Researcher: A tyrosine on one of the target's helices lies under several side chains of our 93-residue minibinder. The target is UPF0102 protein B8X00_00290 from Acetobacter, possibly a single domain of it.

Target sequence: MVERRLSQQAADVHNIANKCSAQQVPASAAKRARGYESYKRGLAAEEAVCQRLRAAGWSILLQRAKTRRGEIDIVAQNGATICFVEVKQRQTLRGAAECLSVTQSRRLYRAAECLLQSHPYWQYENLRFDLFMLDAQGQMEWLEDIIRQM

Starting binder: DERRELAEGLLELLRELRRIYRRLRRSGARFNPLEEEVLEHASEILERDFDRVEDALRRGDFDEFDDIFGRYAHRFKAALQFLKEIARRHARR

Folding the sequences together gives this model.
């Protein structure tokens, strides 16, 4: 009993120590930092959408959720509503591809259905799809409930 | 029999799905691509799973549904909720 508790505390301390040790690795850290920066830029766009959703009262359930029918960028919940969110990056916010194509709609719906099947404990009364469009400057447009608006 | 009750519950979900599906298709409304995917999935469920549940009830044989009743209920409930969202959008009032 005591050893299980100490093991958990040791894991927490291990996490902190590993973080500190990684910060002191010099030359090879510079090389990894360049790959890490590219990775961080990809995460920044998705995180900006997550922050916007949280500010609007949504909790993030999943990010980059893969299924055999496709990937859902973000799954969020607000009260009894679950929202499946697609994030698209464009050079500009205006273009002919503001709405989803037939192929994209199929992938989005079928992937969402797969996620609902694999998460039977999710409680909901409403289901919704949203689209976020971001440009290269980080400006974003939030298209809510794209079933209704198309 | 608890298995029979579960199968009857599945059939009730399917009957409601069919009622809303038929109403939407007979309405003359136009549907966007995402709505069409929802409708197409509902049609697939009705064509394949309705007969399976009815046959199980008729035979009194639920062995193929052991371990999957919850999964089927979840699938039918999700499809039904998406159809209800479409129906609310296309309601006359």
């Amino acid at each position: 009993m005591v050893e299980r508790r100490l093991s958990q505390q040791a894991a927490d301390v291990h996490n902190i120590a590993n973080k500190c040790s990684a910060q002191q690795v010099p030359a090879s850290a510079a090389k990894r930092a360049r790959g890490y920066e590219s990775y961080k830029r990809g995460l920044a766009a998705e995180e900006a959408v997550c922050q916007r959703l949280r500010a609007a009262g949504w909790s993030i359930l999943l990010q980059r959720a893969k299924t055999r029918r496709g990937e859902i960028d973000i799954v969020a919940q607000n009260g009894a509503t679950i929202c499946f969110v697609e994030v698209k990056q464009r050079q500009t916010l205006r273009g002919a591809a503001e709405c989803l194509s037939v192929t994209q709609s199929r992938r989005l719906y079928r992937a969402a259905e797969c996620l609902l099947q694999s998460h039977p404990y999710w409680q909901y009364e409403n289901l919704r799809f949203d689209l976020f469009m971001l440009d290269a400057q980080g400006q974003m447009e939030w298209l809510e409930d794209i079933i209704r608006q198309m | 029999d608890e298995r029979r009750e579960l199968a009857e519950g599945l059939l009730e979900l399917l009957r409601e799905l069919r009622r809303i599906y038929r109403r939407l298709r007979r309405s003359g409304a136009r549907f966007n691509p995402l709505e069409e995917e929802v409708l197409e999935h509902a049609s697939e469920i009705l064509e394949r799973d309705f007969d399976r549940v009815e046959d199980a009830l008729r035979r009194g044989d639920f062995d193929e549904f052991d371990d999957i009743f919850g999964r089927y209920a979840h699938r039918f409930k999700a499809a039904l909720q998406f159809l209800k969202e479409i129906a609310r959008r296309h309601a006359r009032r």

What surrounds that tyrosine?

Modeller: That is the target's Tyr109, with Arg106, Arg110, Glu113 and Leu116 on the same helix and strands carrying Leu127, Phe129 and Ile147 alongside. The binder meets them with its second and third helices. Every structure and binding outcome here is computed, not measured. Mutations are always in the binder, and residues numbered 100 or above belong to the target.

Researcher: Is the I86V candidate predicted to be the better binder?

Modeller: No, it is predicted comparable. Ile86, on the third helix, only grazes the target's Ile147, and the smaller valine does likewise, so the missing methyl group seems to matter little. We keep the starting design.

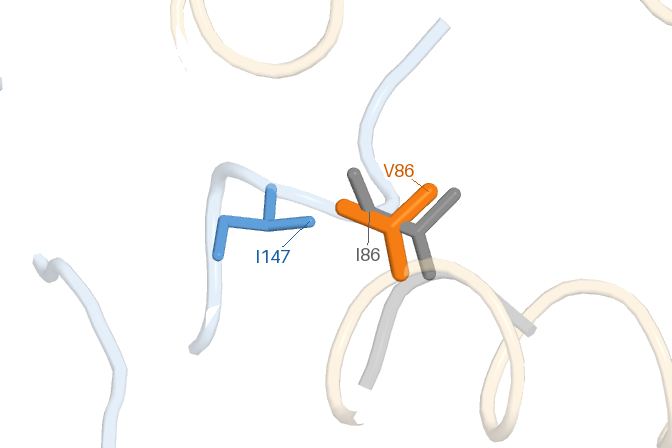
I86V beside the target's Ile147, with the old side chain gray, the new one orange and the target blue. Dashes in these pictures mark polar contacts in a single prediction; the description keeps to bonds found in a majority of the models.

Researcher: If we make E44D+Q81N, do we lose affinity?

Modeller: Yes, predicted affinity falls steeply. Glu44, on the second helix, forms a salt bridge with Arg110, and Gln81, on the third, rests against Tyr124. Each mutation keeps the functional group but shortens the side chain, which may put those partners out of reach. The candidate has no reliable placement on the target, and neither mutation can be singled out.

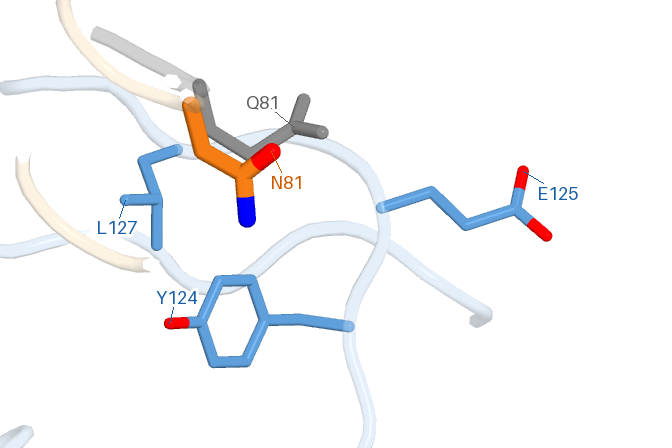
Q81N with the target's Tyr124, Glu125 and Leu127.

Researcher: Is E37D an upgrade for binding?

Modeller: No, it's a large predicted downgrade. Glu37, on the second helix, lies against Arg106 and Tyr109 while forming salt bridges with Arg106 and Arg110. With aspartate, the model finds no convincing complex. The charge is unchanged, so I infer that reach matters here.

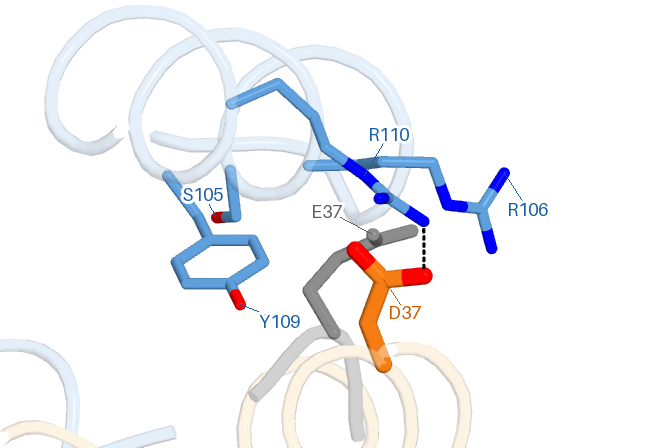
E37D with the target's Arg106, Tyr109 and Arg110.

Researcher: Is P33L+A79D predicted to bind better?

Modeller: No, far worse by prediction. Pro33 sits at the start of the second helix against Val102, and Ala79, on the third, just brushes Tyr109. Leucine changes the shape of that helix end, while aspartate puts a charge in a probably sheltered spot. Either could be responsible, and the modelled complex is too uncertain to show new contacts.

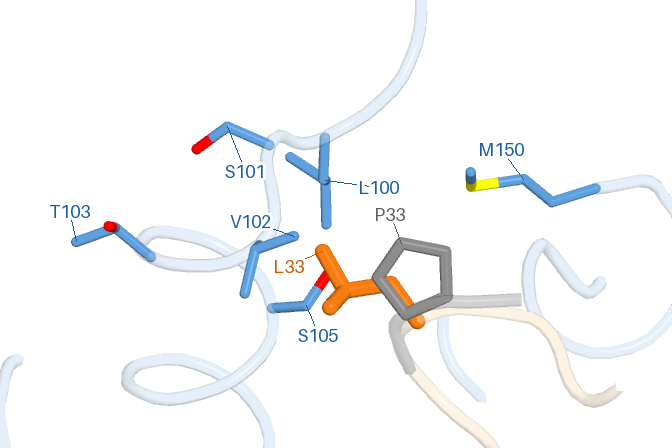
P33L laid onto the earlier design's pose, near the target's Ser101, Val102 and Ser105.

Researcher: With L34I, do we lose affinity?

Modeller: Yes, predicted affinity falls. Leu34, early in the second helix, nestles against Ser105, Phe129, Ile146 and Ile147. Isoleucine touches the same residues, so the contacts don't explain the loss. Its branch near the backbone may suit the helix or this hydrophobic patch less well.

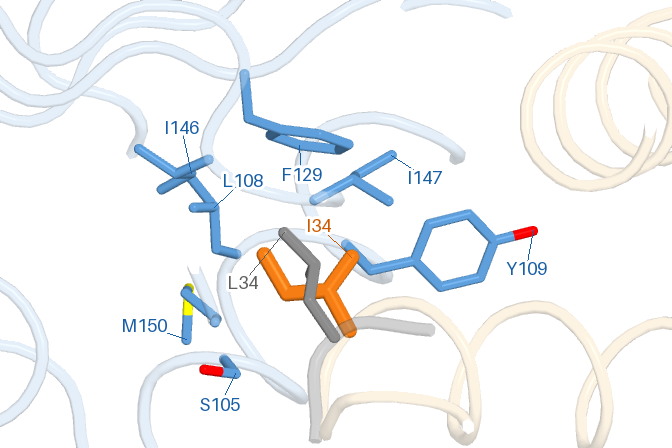
L34I among the target's Ser105, Phe129, Ile146 and Ile147.

Researcher: Is E37I an upgrade?

Modeller: No, it's a predicted downgrade. Isoleucine still lies against Arg106 and Tyr109 and adds Ser105, but the glutamate's salt bridges are gone. New contacts from the binder's His41 and Arg75 to Glu113 evidently don't compensate. Like aspartate, isoleucine may be too short to span this site.

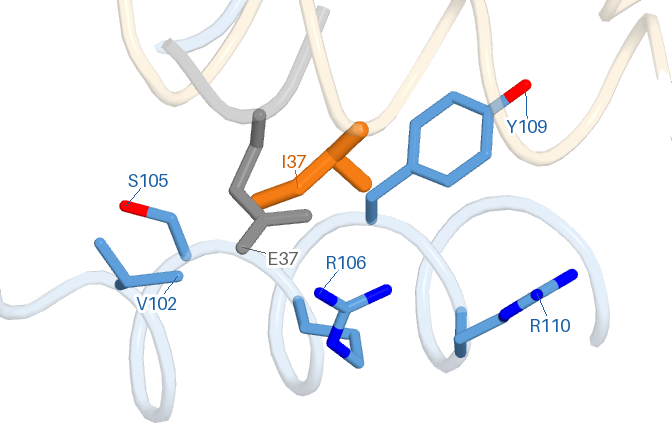
E37I with the target's Ser105, Arg106, Tyr109 and Arg110.

Researcher: Is H74F predicted to be the better binder?

Modeller: No, predicted worse. His74, on the third helix, leans on Pro120 and hydrogen bonds to its backbone. Phenylalanine keeps the touch but has no polar group for that bond, which plausibly accounts for the drop. The starting design remains the best so far.

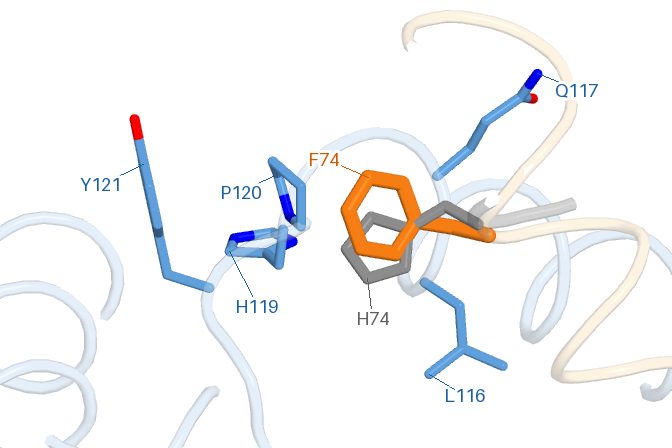
H74F near the target's Leu116, Gln117 and Pro120.

Researcher: If we make E85K, do we lose affinity?

Modeller: No, we are predicted to gain it. Glu85, on the third helix, only skims the target from Glu125 to Leu127 and at Arg148. Lysine donates a hydrogen bond to the Leu127 backbone and forms a salt bridge with Asp145, so a long positive side chain appears to suit this strand edge. The binder's His41 and Arg75 also engage Glu113, although its Asn32 and Glu35 let go of Ile147. This becomes the best design so far.

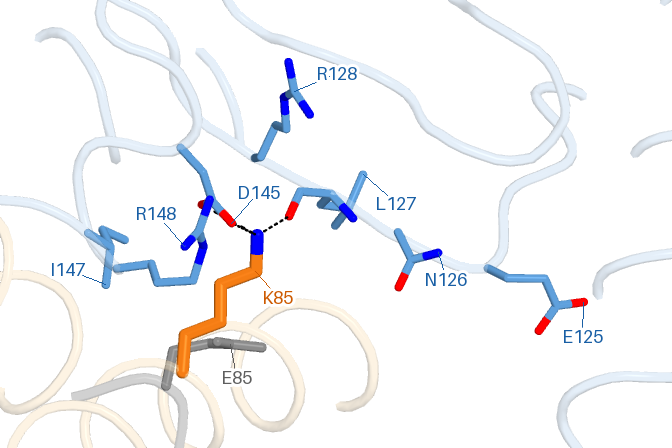
E85K with the target's Asn126, Leu127 and Asp145.

Researcher: Is A78M+I86V an upgrade over that?

Modeller: Yes, it's a predicted upgrade. Ala78, on the third helix, hardly reaches Leu116 and Leu127, whereas methionine settles against Tyr109, Glu113 and Leu116, apparently filling vacant space with a flexible, nonpolar chain. Val86 still only grazes Ile147. Since I86V alone makes little difference in the starting design, methionine is the likelier cause. Both mutations carry forward with E85K.

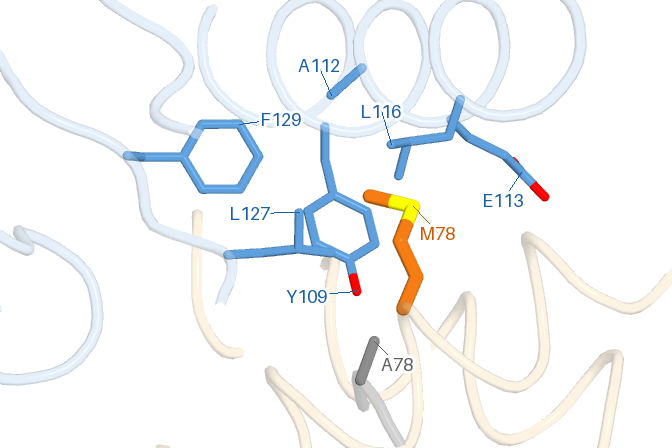
A78M among the target's Tyr109, Glu113, Leu116 and Leu127.

Researcher: Is L6F predicted to bind better?

Modeller: No, predicted comparable. Position 6 is on the binder's first helix, and neither leucine nor phenylalanine holds a lasting contact with the target. We leave it as leucine.

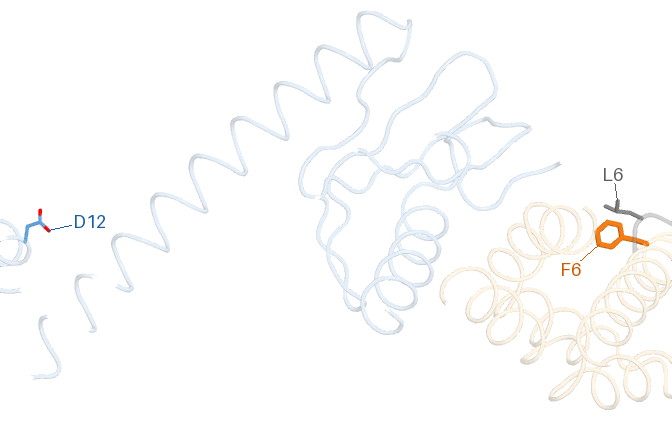
L6F with the target's Asp12.

Researcher: Does Q81I cost us affinity?

Modeller: No, predicted affinity rises. In the best design so far, Gln81 hydrogen bonds to the backbone of Glu125 and Leu127. Isoleucine gives that up and presses against Tyr124 and Leu127, whose side chains offer a nonpolar surface. Nearby, the binder's Lys77 gains a hydrogen bond to the Tyr124 backbone and its Met78 reaches Leu127. That closer fit seems to outweigh the lost bonds, and Q81I joins the best design so far.

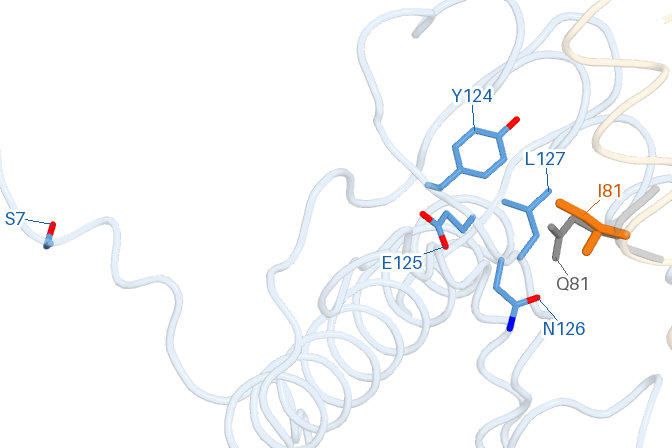
Q81I with the target's Tyr124, Glu125, Asn126 and Leu127.

Researcher: Is V38L an upgrade?

Modeller: No, it's a large predicted downgrade. Val38, on the second helix, sits against Tyr109. Leucine keeps that contact and adds Ile147, while the binder's Arg75 ends up near the like-charged Arg110 and its His74 leaves Leu116. The extra bulk may disturb how the helices sit, though these changes hardly explain so large a loss.

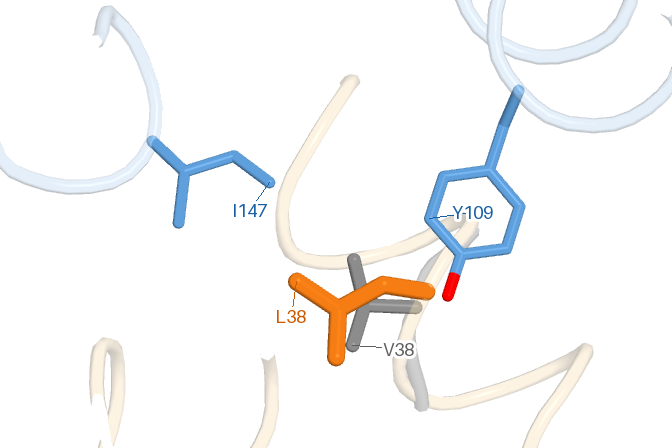
V38L between the target's Tyr109 and Ile147.

Researcher: Is E37S+K77S predicted to be the better binder?

Modeller: No, predicted worse. Ser37 touches Tyr109 and hydrogen bonds to the Arg106 backbone, but loses the glutamate's salt bridges, although the binder's Glu40 now pairs with Arg106. Ser77 stays against Tyr124 without the lysine's hydrogen bond, and the binder's Met78 slips off Ala112 and Leu127. Both positions become shorter, and I can't divide the loss between them.

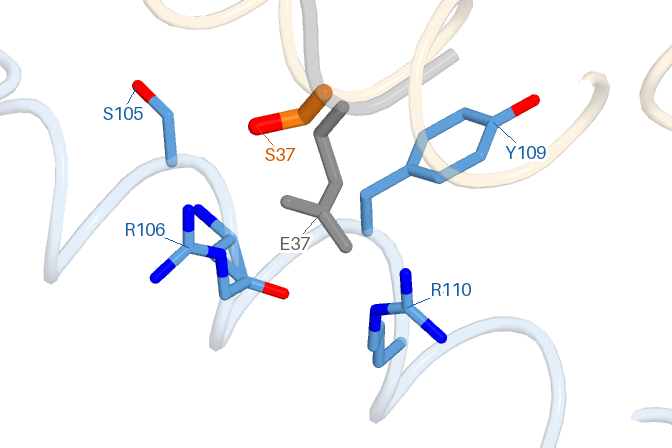
E37S with the target's Arg106, Tyr109 and Arg110.

Researcher: If we make E40P, do we lose affinity?

Modeller: Yes, predicted affinity drops sharply. Glu40 only brushes Arg110, and proline makes no stable contact. But this is within the second helix, where proline removes a backbone hydrogen bond and probably introduces a kink. The binder shifts on the target, with its Glu37 leaving Tyr109 and its Leu34 leaving Ile146.

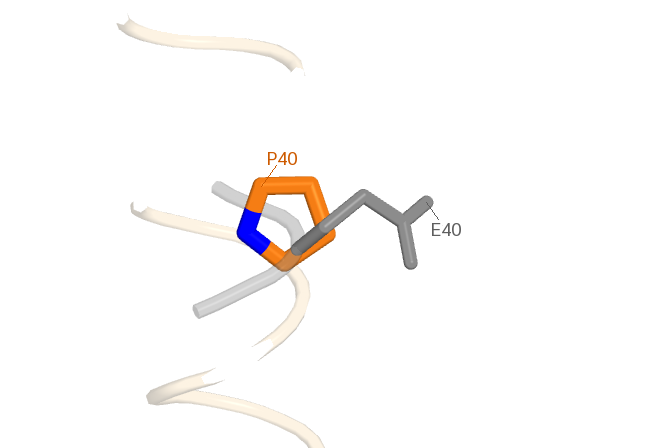
E40P with the old binder laid onto the new pose and no target residue close enough to draw.

Researcher: Is E37M an upgrade?

Modeller: No, it's predicted to be a sideways move. Methionine forms no salt bridges, but stretches along Ser105, Arg106, Tyr109 and Arg110, while the binder's Glu40 takes over pairing with both arginines. Position 37 therefore seems able to do without a charge if the side chain is long and a neighbour supplies one. We keep Glu37.

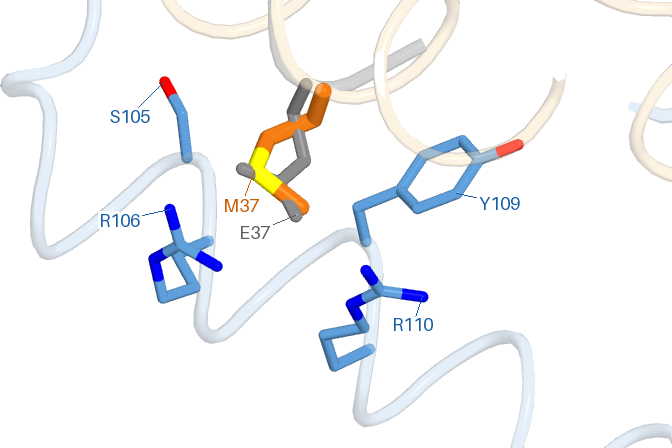
E37M along the target's Ser105, Arg106, Tyr109 and Arg110.

Researcher: Is H74Q+R89Y predicted to bind better?

Modeller: No, predicted comparable. His74 now rests on Leu116 and Gln117; glutamine keeps those and adds a hydrogen bond to Tyr124. Later in the third helix, Arg89 lies against Arg148 and Met150 and bonds to the Met150 backbone, whereas tyrosine only touches Met150. The binder's Lys85 also loses a hydrogen bond to Asn126. Gains and losses may cancel, and neither mutation is kept.

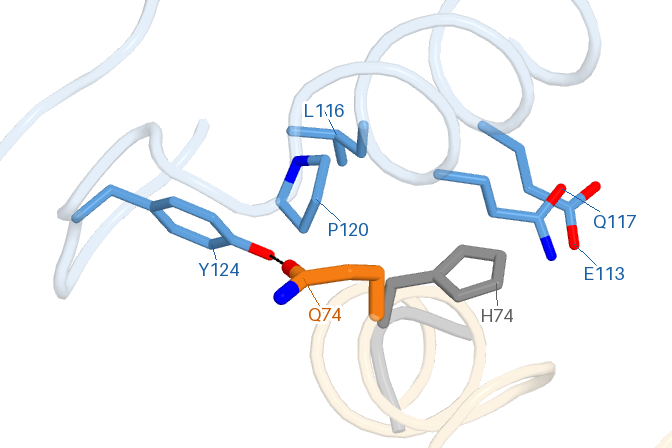
H74Q with the target's Leu116, Gln117 and Tyr124.

Researcher: With H41R+I81P, do we lose affinity?

Modeller: Yes, predicted affinity falls a long way. His41, on the second helix, hydrogen bonds to Tyr109 and Glu113. Arginine trades those bonds for a salt bridge with Glu113, but brings its charge close to the target's Arg69 and Arg110, and the binder's Glu44 loses its bridge to Arg110. Pro81 leaves Tyr124, scarcely reaches Leu127 and probably strains the third helix. Either mutation could do the damage.

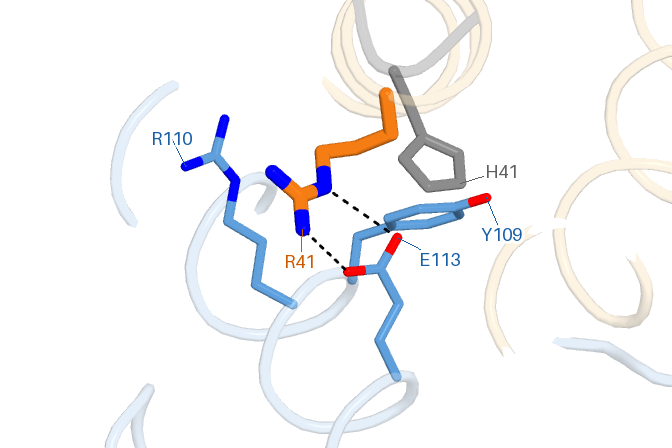
H41R near the target's Tyr109, Arg110 and Glu113, with the old binder laid onto the new pose.

Researcher: Which design comes out best overall?

Modeller: The one carrying A78M+Q81I+E85K+I86V. It is predicted to bind far better than the starting design, with a confidently modelled interface.

Final binder: DERRELAEGLLELLRELRRIYRRLRRSGARFNPLEEEVLEHASEILERDFDRVEDALRRGDFDEFDDIFGRYAHRFKMALIFLKKVARRHARR

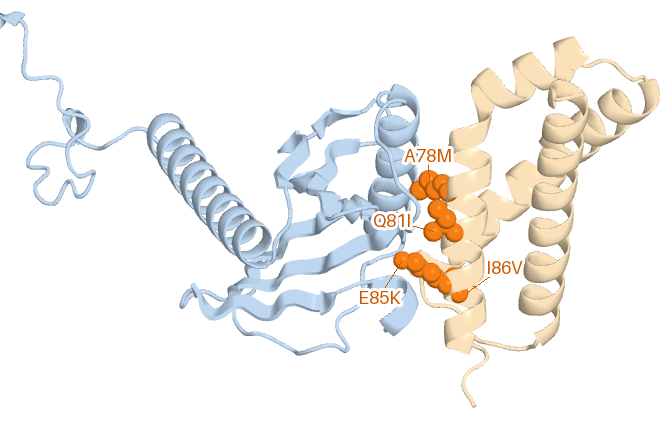
The whole final complex, with the target pale blue, the binder pale orange and side chains that differ from the start as orange spheres.

Researcher: What does this target want from a binder?

Modeller: The predictions favor nonpolar cover for the surface formed by Tyr109, Leu116, Tyr124, Leu127 and Phe129, supplied by the binder's Met78, Ile81 and Phe82. On the second helix, they favor leucine at 34 against Ile146 and Ile147, and a compact valine at 38 against Tyr109.

Around that core, they favor polar groups that reach their partners. Lys85 meets Asp145 and the Leu127 backbone. Position 37 needs a long side chain along Arg106 and Arg110, either glutamate or methionine with Glu40 beside it. His41 bonds to Tyr109 and Glu113, and Glu44 pairs with Arg110, though these two are only ever changed alongside other mutations.

The predictions argue against shorter side chains at 37, isoleucine at 34, leucine at 38, phenylalanine at 74 and proline in the middle of an interface helix. Extra positive charge near Arg110 also looks risky, on less direct evidence.